How does a small protein hold a surface that mixes greasy side chains, charged groups and a strand with backbone hydrogen bonds to offer? Each needs a different partner, and one fold must present them all at once. That is the problem posed by our target, an SseB protein N-terminal domain-containing protein from Rubrobacteraceae.

Target sequence: MFEYLQGDEGYVLLGRMEGNVPGYLSYSADEGEVVCVFRGAAEAEEFYMHWRARIPGEGWGAVRPSTEDLIRVLENFDLVSVSPKPNPGVTEYLYTVEDFVRTLREPR

Starting minibinder, 86 residues: SIEPRDFEESGRDFRRKRGVTLEDIASYLSMVFLMSGRGPPSDEEDRERRIRVVREAAREISPEVEFEVTEDDEVLVSAPESLLAQ

Predicted complex (target, then binder):
């Protein structure tokens, strides 16, 4: 899974290339399109291994973009699931992209 | 709940028709560069290979898009105004 990990700090996406076009792990919810975001590569790997049978395509890996690049990726979605749980039945809190981006611009 | 999610691959935003800035193009090509290999470029051959991938991605946006990858692996972009912003 570790084909795309780069960067030192920041949130991680699960991504893959199809040809020369990048794509990111997401899902549809009633509220809109949800992108998965992780606090580190270990979280992303755990999630991927849990859901691997349900995730289409090959060559997925952890990607740690710069904050500005991450923001531009997120703008293609409606909602963000931060550190989604691998276990079924856990209710997830979903951020709007606007709210999540606000947290990225106001670091602690 | 035990319902499986329907996962998908998406997030290709650049070709949508919502006004485009130089920063949008640069960010898209930066992600292409980043995701073309594993970790930072391992050597000059790997770096040149990634630049070839970025060149193809840029050409698919427009043959008029020009770019440079700096020594710090930063993507700098120029493009005609007709391609940018509505």
């Amino acid at each position: 899974m570790f084909e795309y990990l780069q960067g030192d700090e920041g949130y991680v996406l699960l991504g893959r290339m199809e040809g020369n076009v990048p794509g990111y792990l997401s899902y549809s919810a009633d509220e809109g399109e949800v992108v998965c975001v992780f606090r580190g590569a270990a979280e992303a790997e755990e999630f991927y291994m849990h859901w691997r049978a349900r995730i289409p395509g090959e060559g997925w890996g952890a990607v740690r973009p710069s904050t500005e690049d991450l923001i531009r990726v997120l703008e293609n979605f409606d909602l963000v699931s931060v550190s989604p749980k691998p276990n079924p039945g856990v209710t997830e809190y979903l951020y709007t992209v606007e709210d999540f981006v606000r947290t990225l611009r106001e670091p602690r | 709940s035990i319902e499986p999610r329907d996962f998908e691959e998406s997030g290709r935003d650049f070709r949508r028709k919502r006004g485009v800035t130089l920063e949008d193009i640069a960010s898209y090509l930066s992600m292409v560069f980043l995701m073309s290999g594993r970790g930072p470029p391992s050597d000059e051959e790997d770096r040149e290979r990634r630049i070839r991938v970025v060149r193809e991605a840029a050409r698919e946006i427009s043959p008029e898009v020009e770019f440079e990858v700096t020594e710090d692996d930063e993507v700098l972009v120029s493009a005609p105004e007709s391609l940018l912003a509505q």

At the start, the binder's first strand pairs with the target strand around Ser26, while its second helix lies across the target's Pro22, Tyr24 and Val63 and reaches Asp69 and Arg72. Each design mutates the current lead, which is initially this sequence. All structures here are computed, and the binding changes estimated from them have not been tested in the laboratory.

## Design 1

Problem: With leucine 34 to glycine, glutamate 56 to tyrosine and glutamate 60 to serine, does the binder retain less affinity than the current lead?

Solution: Yes, it is predicted to retain far less. In the lead, Leu34 rests against the target's Gln6 and Val63, while on the third helix Glu60 hydrogen-bonds to target Asn20 and Glu56 grazes it. The variant cannot be placed reliably. Glycine may both remove packing and destabilize the second helix, though its share of the loss is unknown.

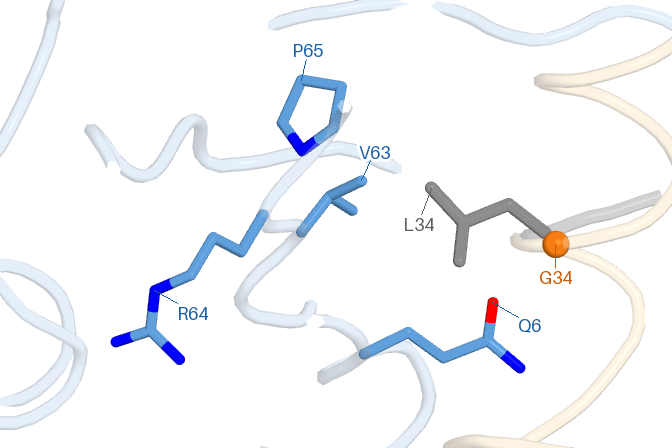
Leucine 34 to glycine, overlaid on the lead's pose, with the old side chain gray, the new residue orange and target residues, including Gln6 and Val63, blue. These views use one predicted model apiece and draw its polar contacts as dashes; the text follows the consensus of the predictions, so the two can differ.

## Design 2

Problem: Would phenylalanine 7 to lysine, glutamate 8 to glutamine and aspartate 24 to tyrosine tighten or loosen the grip?

Solution: Loosen it greatly, by prediction, leaving no dependable pose. The lead's Phe7 fills a hydrophobic target pocket of Leu25, Tyr27, Phe47, Trp51 and Ile55, where a charged lysine is probably unwelcome. Tyrosine also cannot reproduce Asp24's salt bridge to target Arg72. Glutamine could in principle keep Glu8's backbone pairing.

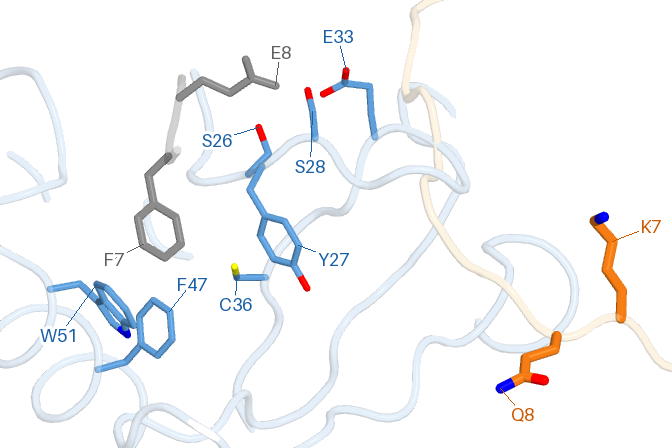
Phenylalanine 7 to lysine and glutamate 8 to glutamine, overlaid on the lead's pose near target Ser26, Tyr27, Phe47 and Trp51.

## Design 3

Problem: Can a design with aspartate 13 to tyrosine, glutamate 23 to glutamine and serine 27 to arginine out-bind the current lead?

Solution: No, it is predicted to fall far short. Binder Asp13 and Glu23 are peripheral, but Ser27 hydrogen-bonds to target Asp69 and lies against Arg72. No convincing complex emerges, perhaps because the new arginine crowds and repels the target's own.

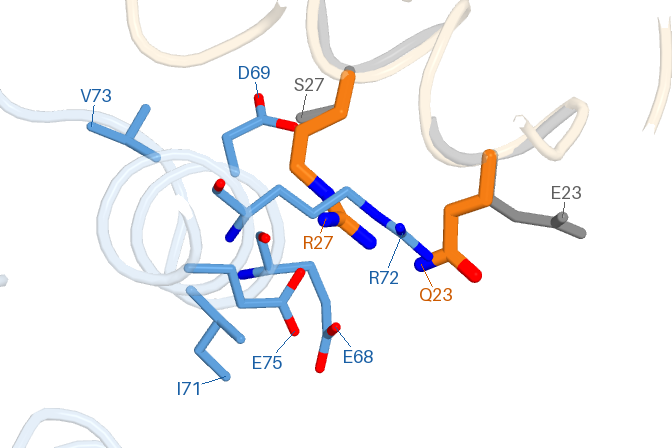
Serine 27 to arginine and glutamate 23 to glutamine, overlaid on the lead's pose near target Asp69 and Arg72.

## Design 4

Problem: Would phenylalanine 7 to glutamine, glutamate 9 to aspartate and threonine 21 to isoleucine make the design bind any differently?

Solution: Yes, far more weakly in the model, with no clear placement. A polar residue again replaces the ring in the hydrophobic pocket. Shortening binder Glu9 may also strain its salt bridge to target Arg16, whereas Thr21 has little contact to lose.

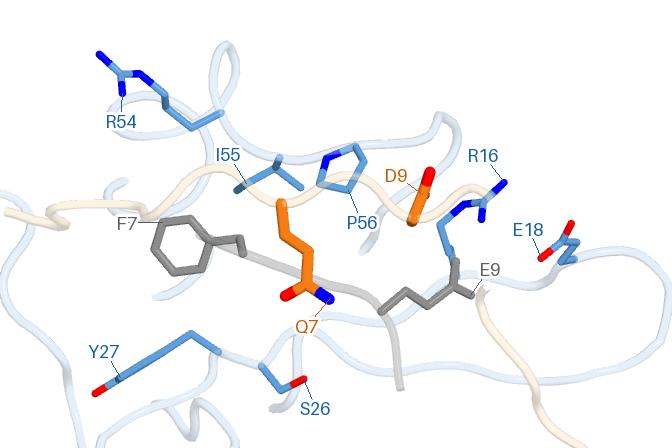
Phenylalanine 7 to glutamine and glutamate 9 to aspartate, overlaid on the lead's pose near target Arg16, Tyr27 and Ile55.

## Design 5

Problem: Is binding enhanced by serine 10 to glutamate?

Solution: No, predicted binding is sharply diminished. Binder Ser10 pairs backbone to backbone with target Tyr24 and hydrogen-bonds to Ser26. This mutation alone makes the pose unreliable, suggesting that a longer, charged side chain fits poorly beside the paired strands.

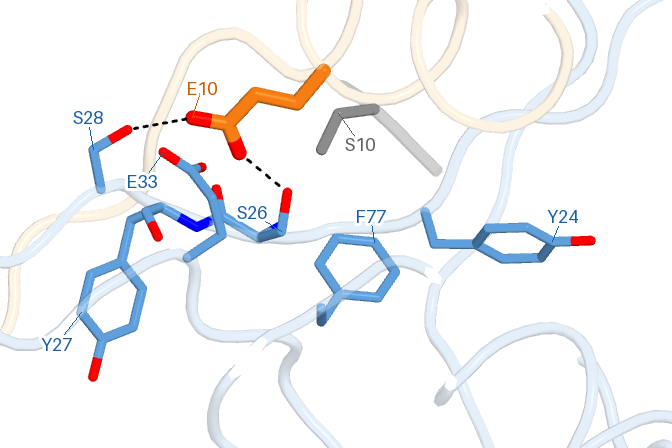
Serine 10 to glutamate, near target Tyr24, Ser26 and Glu33.

## Design 6

Problem: Your budget covers only variants that improve binding. Does proline 4 to phenylalanine, with glutamate 8 to phenylalanine and glutamate 9 to leucine, qualify?

Solution: It qualifies; predicted binding goes up, and this becomes the current lead. The pose shifts. Where Pro4 meets only target Arg54, Phe4 also enters the hydrophobic pocket, taking over from Phe7. Binder Arg5 gives up a salt bridge to target Glu92 and inherits Glu8's backbone pairing with Ser26.

Phe8 now covers the target's Arg16, Glu18 and Val21 through Gly23. Leu9 lacks Glu9's salt bridge, but bonds to the target backbone at Pro22 and touches Asn76. Removing the two glutamates may also relieve repulsion from target Glu18 and Glu33. The credit belongs to the three mutations together.

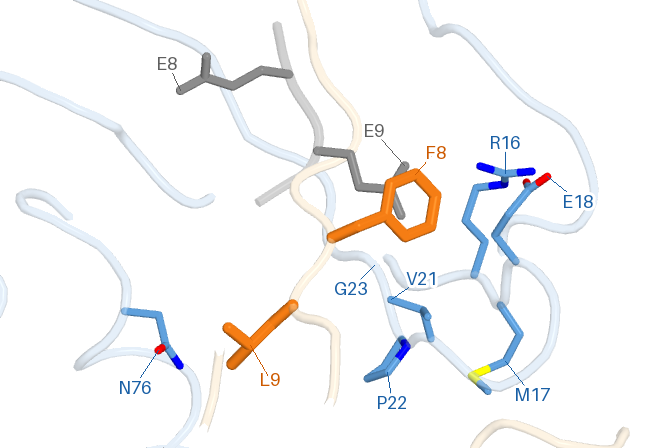
Glutamate 8 to phenylalanine and glutamate 9 to leucine, with the old binder overlaid on the new pose near target Arg16, Pro22 and Asn76.

## Design 7

Problem: With aspartate 24 to lysine, leucine 34 to tyrosine and arginine 38 to isoleucine, does the binder retain less affinity than the new lead?

Solution: Yes, its computed affinity is much lower. Lys24 loses the salt bridge to target Arg72, which it would tend to repel. Tyr34 trades leucine's contacts with target Tyr4, Gln6 and Val63 for Leu5, while Ile38 still meets target Phe2. The first two changes seem the likelier causes.

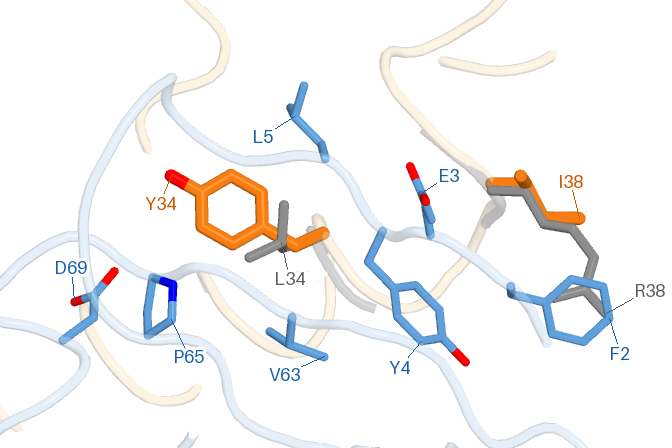
Leucine 34 to tyrosine and arginine 38 to isoleucine, near target Phe2, Leu5 and Val63.

## Design 8

Problem: Would arginine 5 to glutamine, leucine 9 to serine and leucine 34 to threonine tighten or loosen the grip?

Solution: Loosen it, according to the model. Gln5 keeps the hydrogen bonds to target Ser26 and Ser28. Ser9, however, loses the backbone bond to target Pro22 and the contact with Asn76, and Thr34 makes no lasting contact. Small polar groups apparently cannot fill the leucines' places.

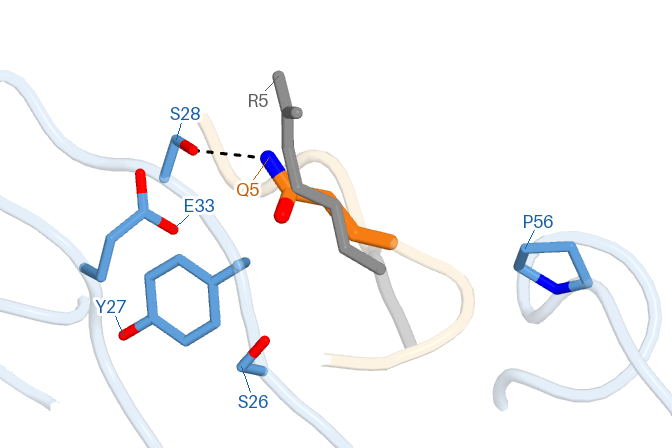
Arginine 5 to glutamine, near target Ser26, Tyr27 and Ser28.

## Design 9

Problem: Can a design with glutamate 3 to aspartate, tyrosine 28 to valine and valine 32 to isoleucine out-bind the current lead?

Solution: No, its predicted binding falls far short. Binder Tyr28 lies against target Pro22, a favorable pairing of rings, and valine loses that contact. Ile32 keeps Pro22 and adds target Met17, seemingly too little compensation. Binder Leu34 also leaves target Val63, while position 3 stays marginal.

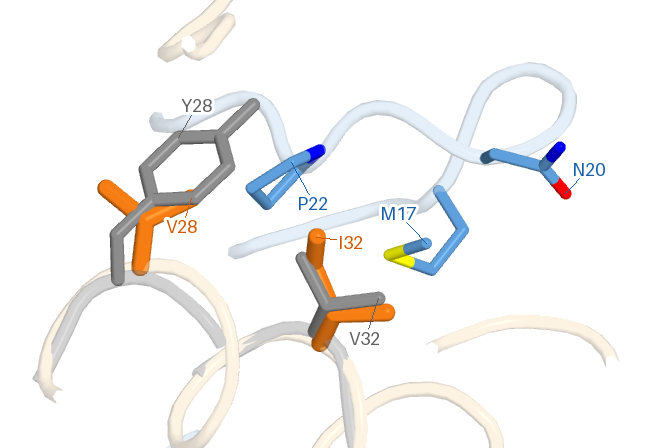
Valine 32 to isoleucine and tyrosine 28 to valine, near target Met17, Asn20 and Pro22.

## Design 10

Problem: Would phenylalanine 4 to methionine, glutamate 56 to tyrosine and glutamate 60 to threonine make the design bind any differently?

Solution: Yes, it is expected to bind far more weakly, and its placement is uncertain. Flexible methionine may fill the aromatic-lined pocket less well than Phe4. The other mutations both border target Asn20 and could contribute too.

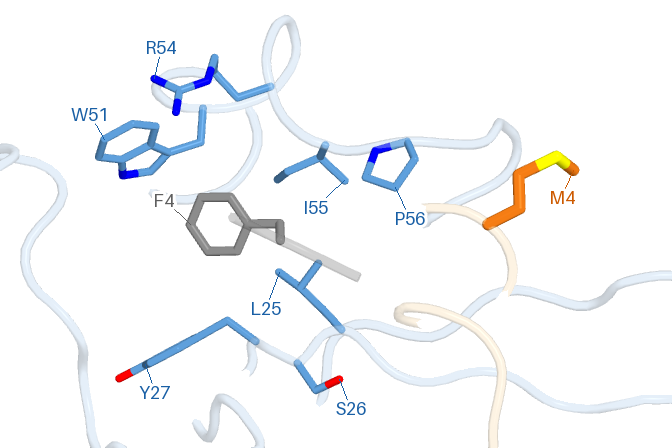
Phenylalanine 4 to methionine, overlaid on the lead's pose near target Leu25, Tyr27 and Trp51.

## Design 11

Problem: Is binding enhanced by phenylalanine 4 to alanine, aspartate 24 to glutamate and glycine 37 to serine?

Solution: No, modelled binding is diminished. Ala4 leaves the pocket, the pose shifts, and binder Phe7 moves back in, suggesting that this hollow favors a ring. Binder Ile2 loses its hold on target Tyr27 and Arg54, and Arg5 its backbone pairing. Glu24 only brushes target Arg72, and position 37 remains peripheral.

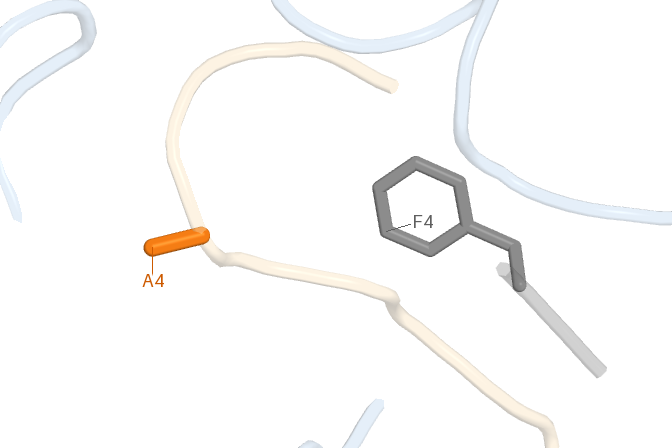
Phenylalanine 4 to alanine, with the old binder overlaid on the new pose and no target residue near enough to draw.

## Design 12

Problem: Only improvements fit the budget. Does isoleucine 2 to leucine, with aspartate 24 to glutamate and methionine 31 to glycine, qualify?

Solution: It doesn't; predicted binding drops steeply, with no trustworthy pose. The lead's Met31 nestles among target Tyr24, Pro65 and Val73, so glycine probably leaves a cavity and weakens the helix. The subtler mutations may disturb Ile2's packing and Asp24's salt bridge.

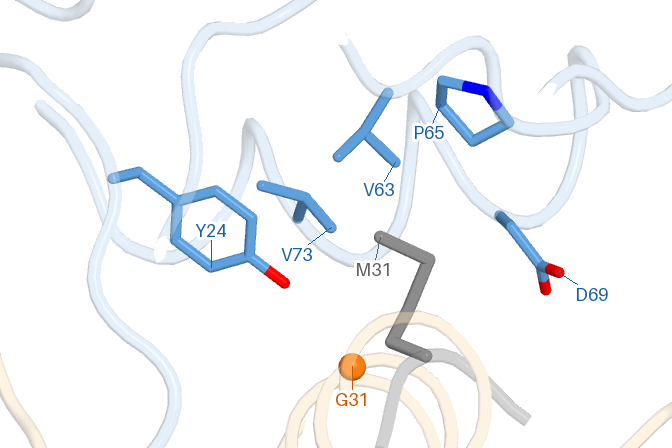
Methionine 31 to glycine, near target Tyr24, Pro65 and Val73.

## Design 13

Problem: With glutamate 3 to valine, phenylalanine 7 to serine and methionine 31 to isoleucine, does the binder retain less affinity?

Solution: Yes, far less is predicted. Ser7 keeps the backbone bond to target Tyr24 and adds a hydrogen bond to Ser26, but loses Asn76. Branched Ile31 meets target Pro22 and Asp69 in place of methionine's partners, and position 3 remains marginal. Lost packing plausibly outweighs the polar gains, which include a salt bridge from binder Glu23 to target Arg72.

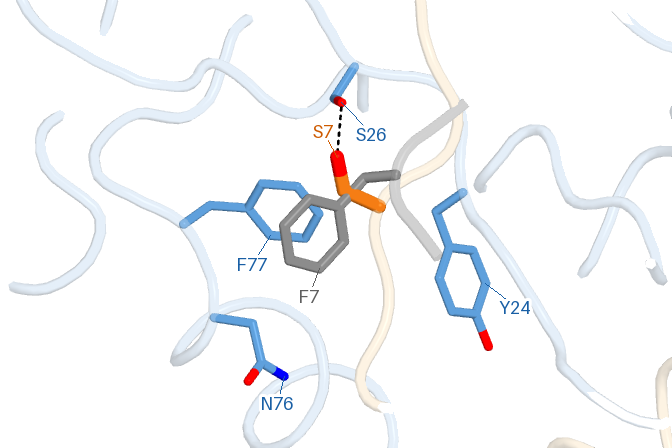
Phenylalanine 7 to serine, near target Tyr24, Ser26, Asn76 and Phe77.

## Design 14

Problem: Would lysine 17 to arginine tighten or loosen the grip?

Solution: Neither, likely; predicted binding is about the same, and the lead stands. Lys17, in a binder loop, only skims target Asn76, and arginine finds no consistent partner. Keeping the same charge at the rim probably changes little.

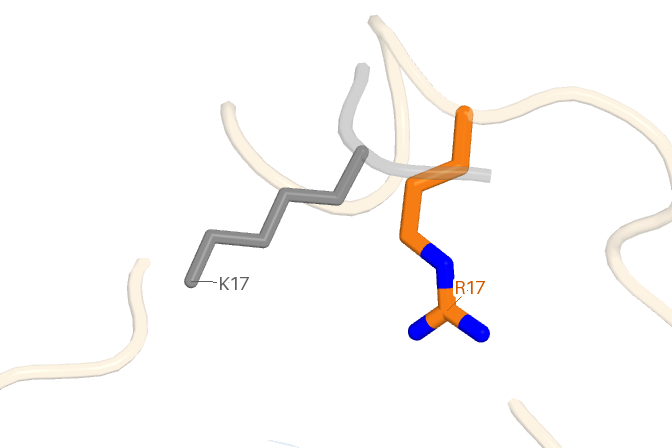
Lysine 17 to arginine, with the old binder overlaid on the new pose and no target residue near enough to draw.

## Design 15

Problem: Can a design with phenylalanine 8 to tyrosine, lysine 17 to histidine and alanine 57 to serine out-bind the current lead?

Solution: No, it falls short in the prediction. Tyr8 hydrogen-bonds to target Arg16 but gives up packing there and on Pro22. Ser57 likewise exchanges packing for hydrogen bonds at target Asn20, His17 stays unengaged, and binder Ile2 loses its bond to target Arg54. The new hydrogen bonds may gain little over those available in water.

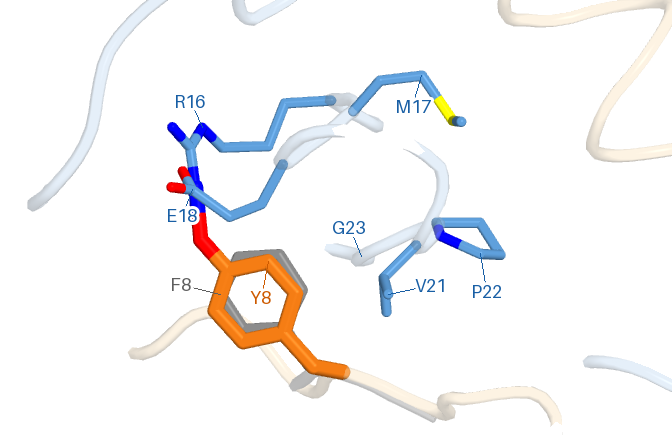
Phenylalanine 8 to tyrosine, near target Arg16, Glu18 and Pro22.

## Design 16

Problem: Would aspartate 6 to threonine make the design bind any differently from the current lead?

Solution: Yes, more strongly by prediction, so the mutation is kept. On the binder's first strand, Asp6 forms a salt bridge with target Arg16 and touches Trp60. Thr6 hydrogen-bonds to Arg16 instead and fits against Arg16, Gly23 and Trp60. Its extra packing and its preference for strands may more than repay the lost charge pair.

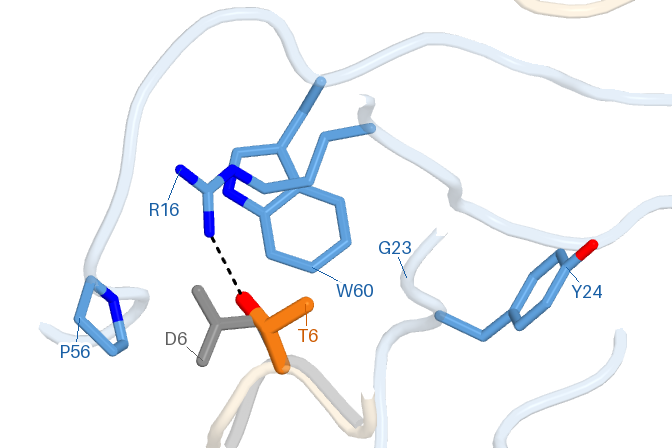
Aspartate 6 to threonine, near target Arg16, Gly23 and Trp60.

## What this target wants

Design 16 is the best overall, predicted to bind far better than the start. It carries proline 4 to phenylalanine, aspartate 6 to threonine, glutamate 8 to phenylalanine and glutamate 9 to leucine.

Final sequence: SIEFRTFFLSGRDFRRKRGVTLEDIASYLSMVFLMSGRGPPSDEEDRERRIRVVREAAREISPEVEFEVTEDDEVLVSAPESLLAQ

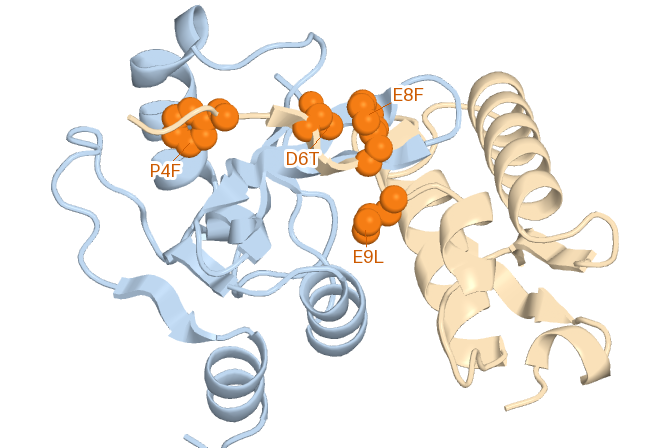
The final complex, with the target pale blue, the binder pale orange and side chains that differ from the start as orange spheres.

The predictions favor a binder that pairs its backbone with target Ser26, Tyr24 and Pro22 and surrounds those bonds with packing. That means an aromatic ring at binder position 4 for the Trp51 pocket, threonine at 6 beside target Arg16, and large hydrophobic residues at 7, 8 and 9.

On the second helix, they favor Asp24 opposite target Arg72, a small hydrogen-bonding residue at 27, a ring at 28 against target Pro22, and long nonpolar side chains at 31 and 34. Binder Met35 also packs broadly, though no design varies it.

They disfavor small or polar replacements for these hydrophobic residues, glycine in the second helix, positive charge facing target Arg72 and, in the starting pose, glutamate at binder position 10. Since most mutations come in groups, this overall pattern is better supported than any one position's share in it.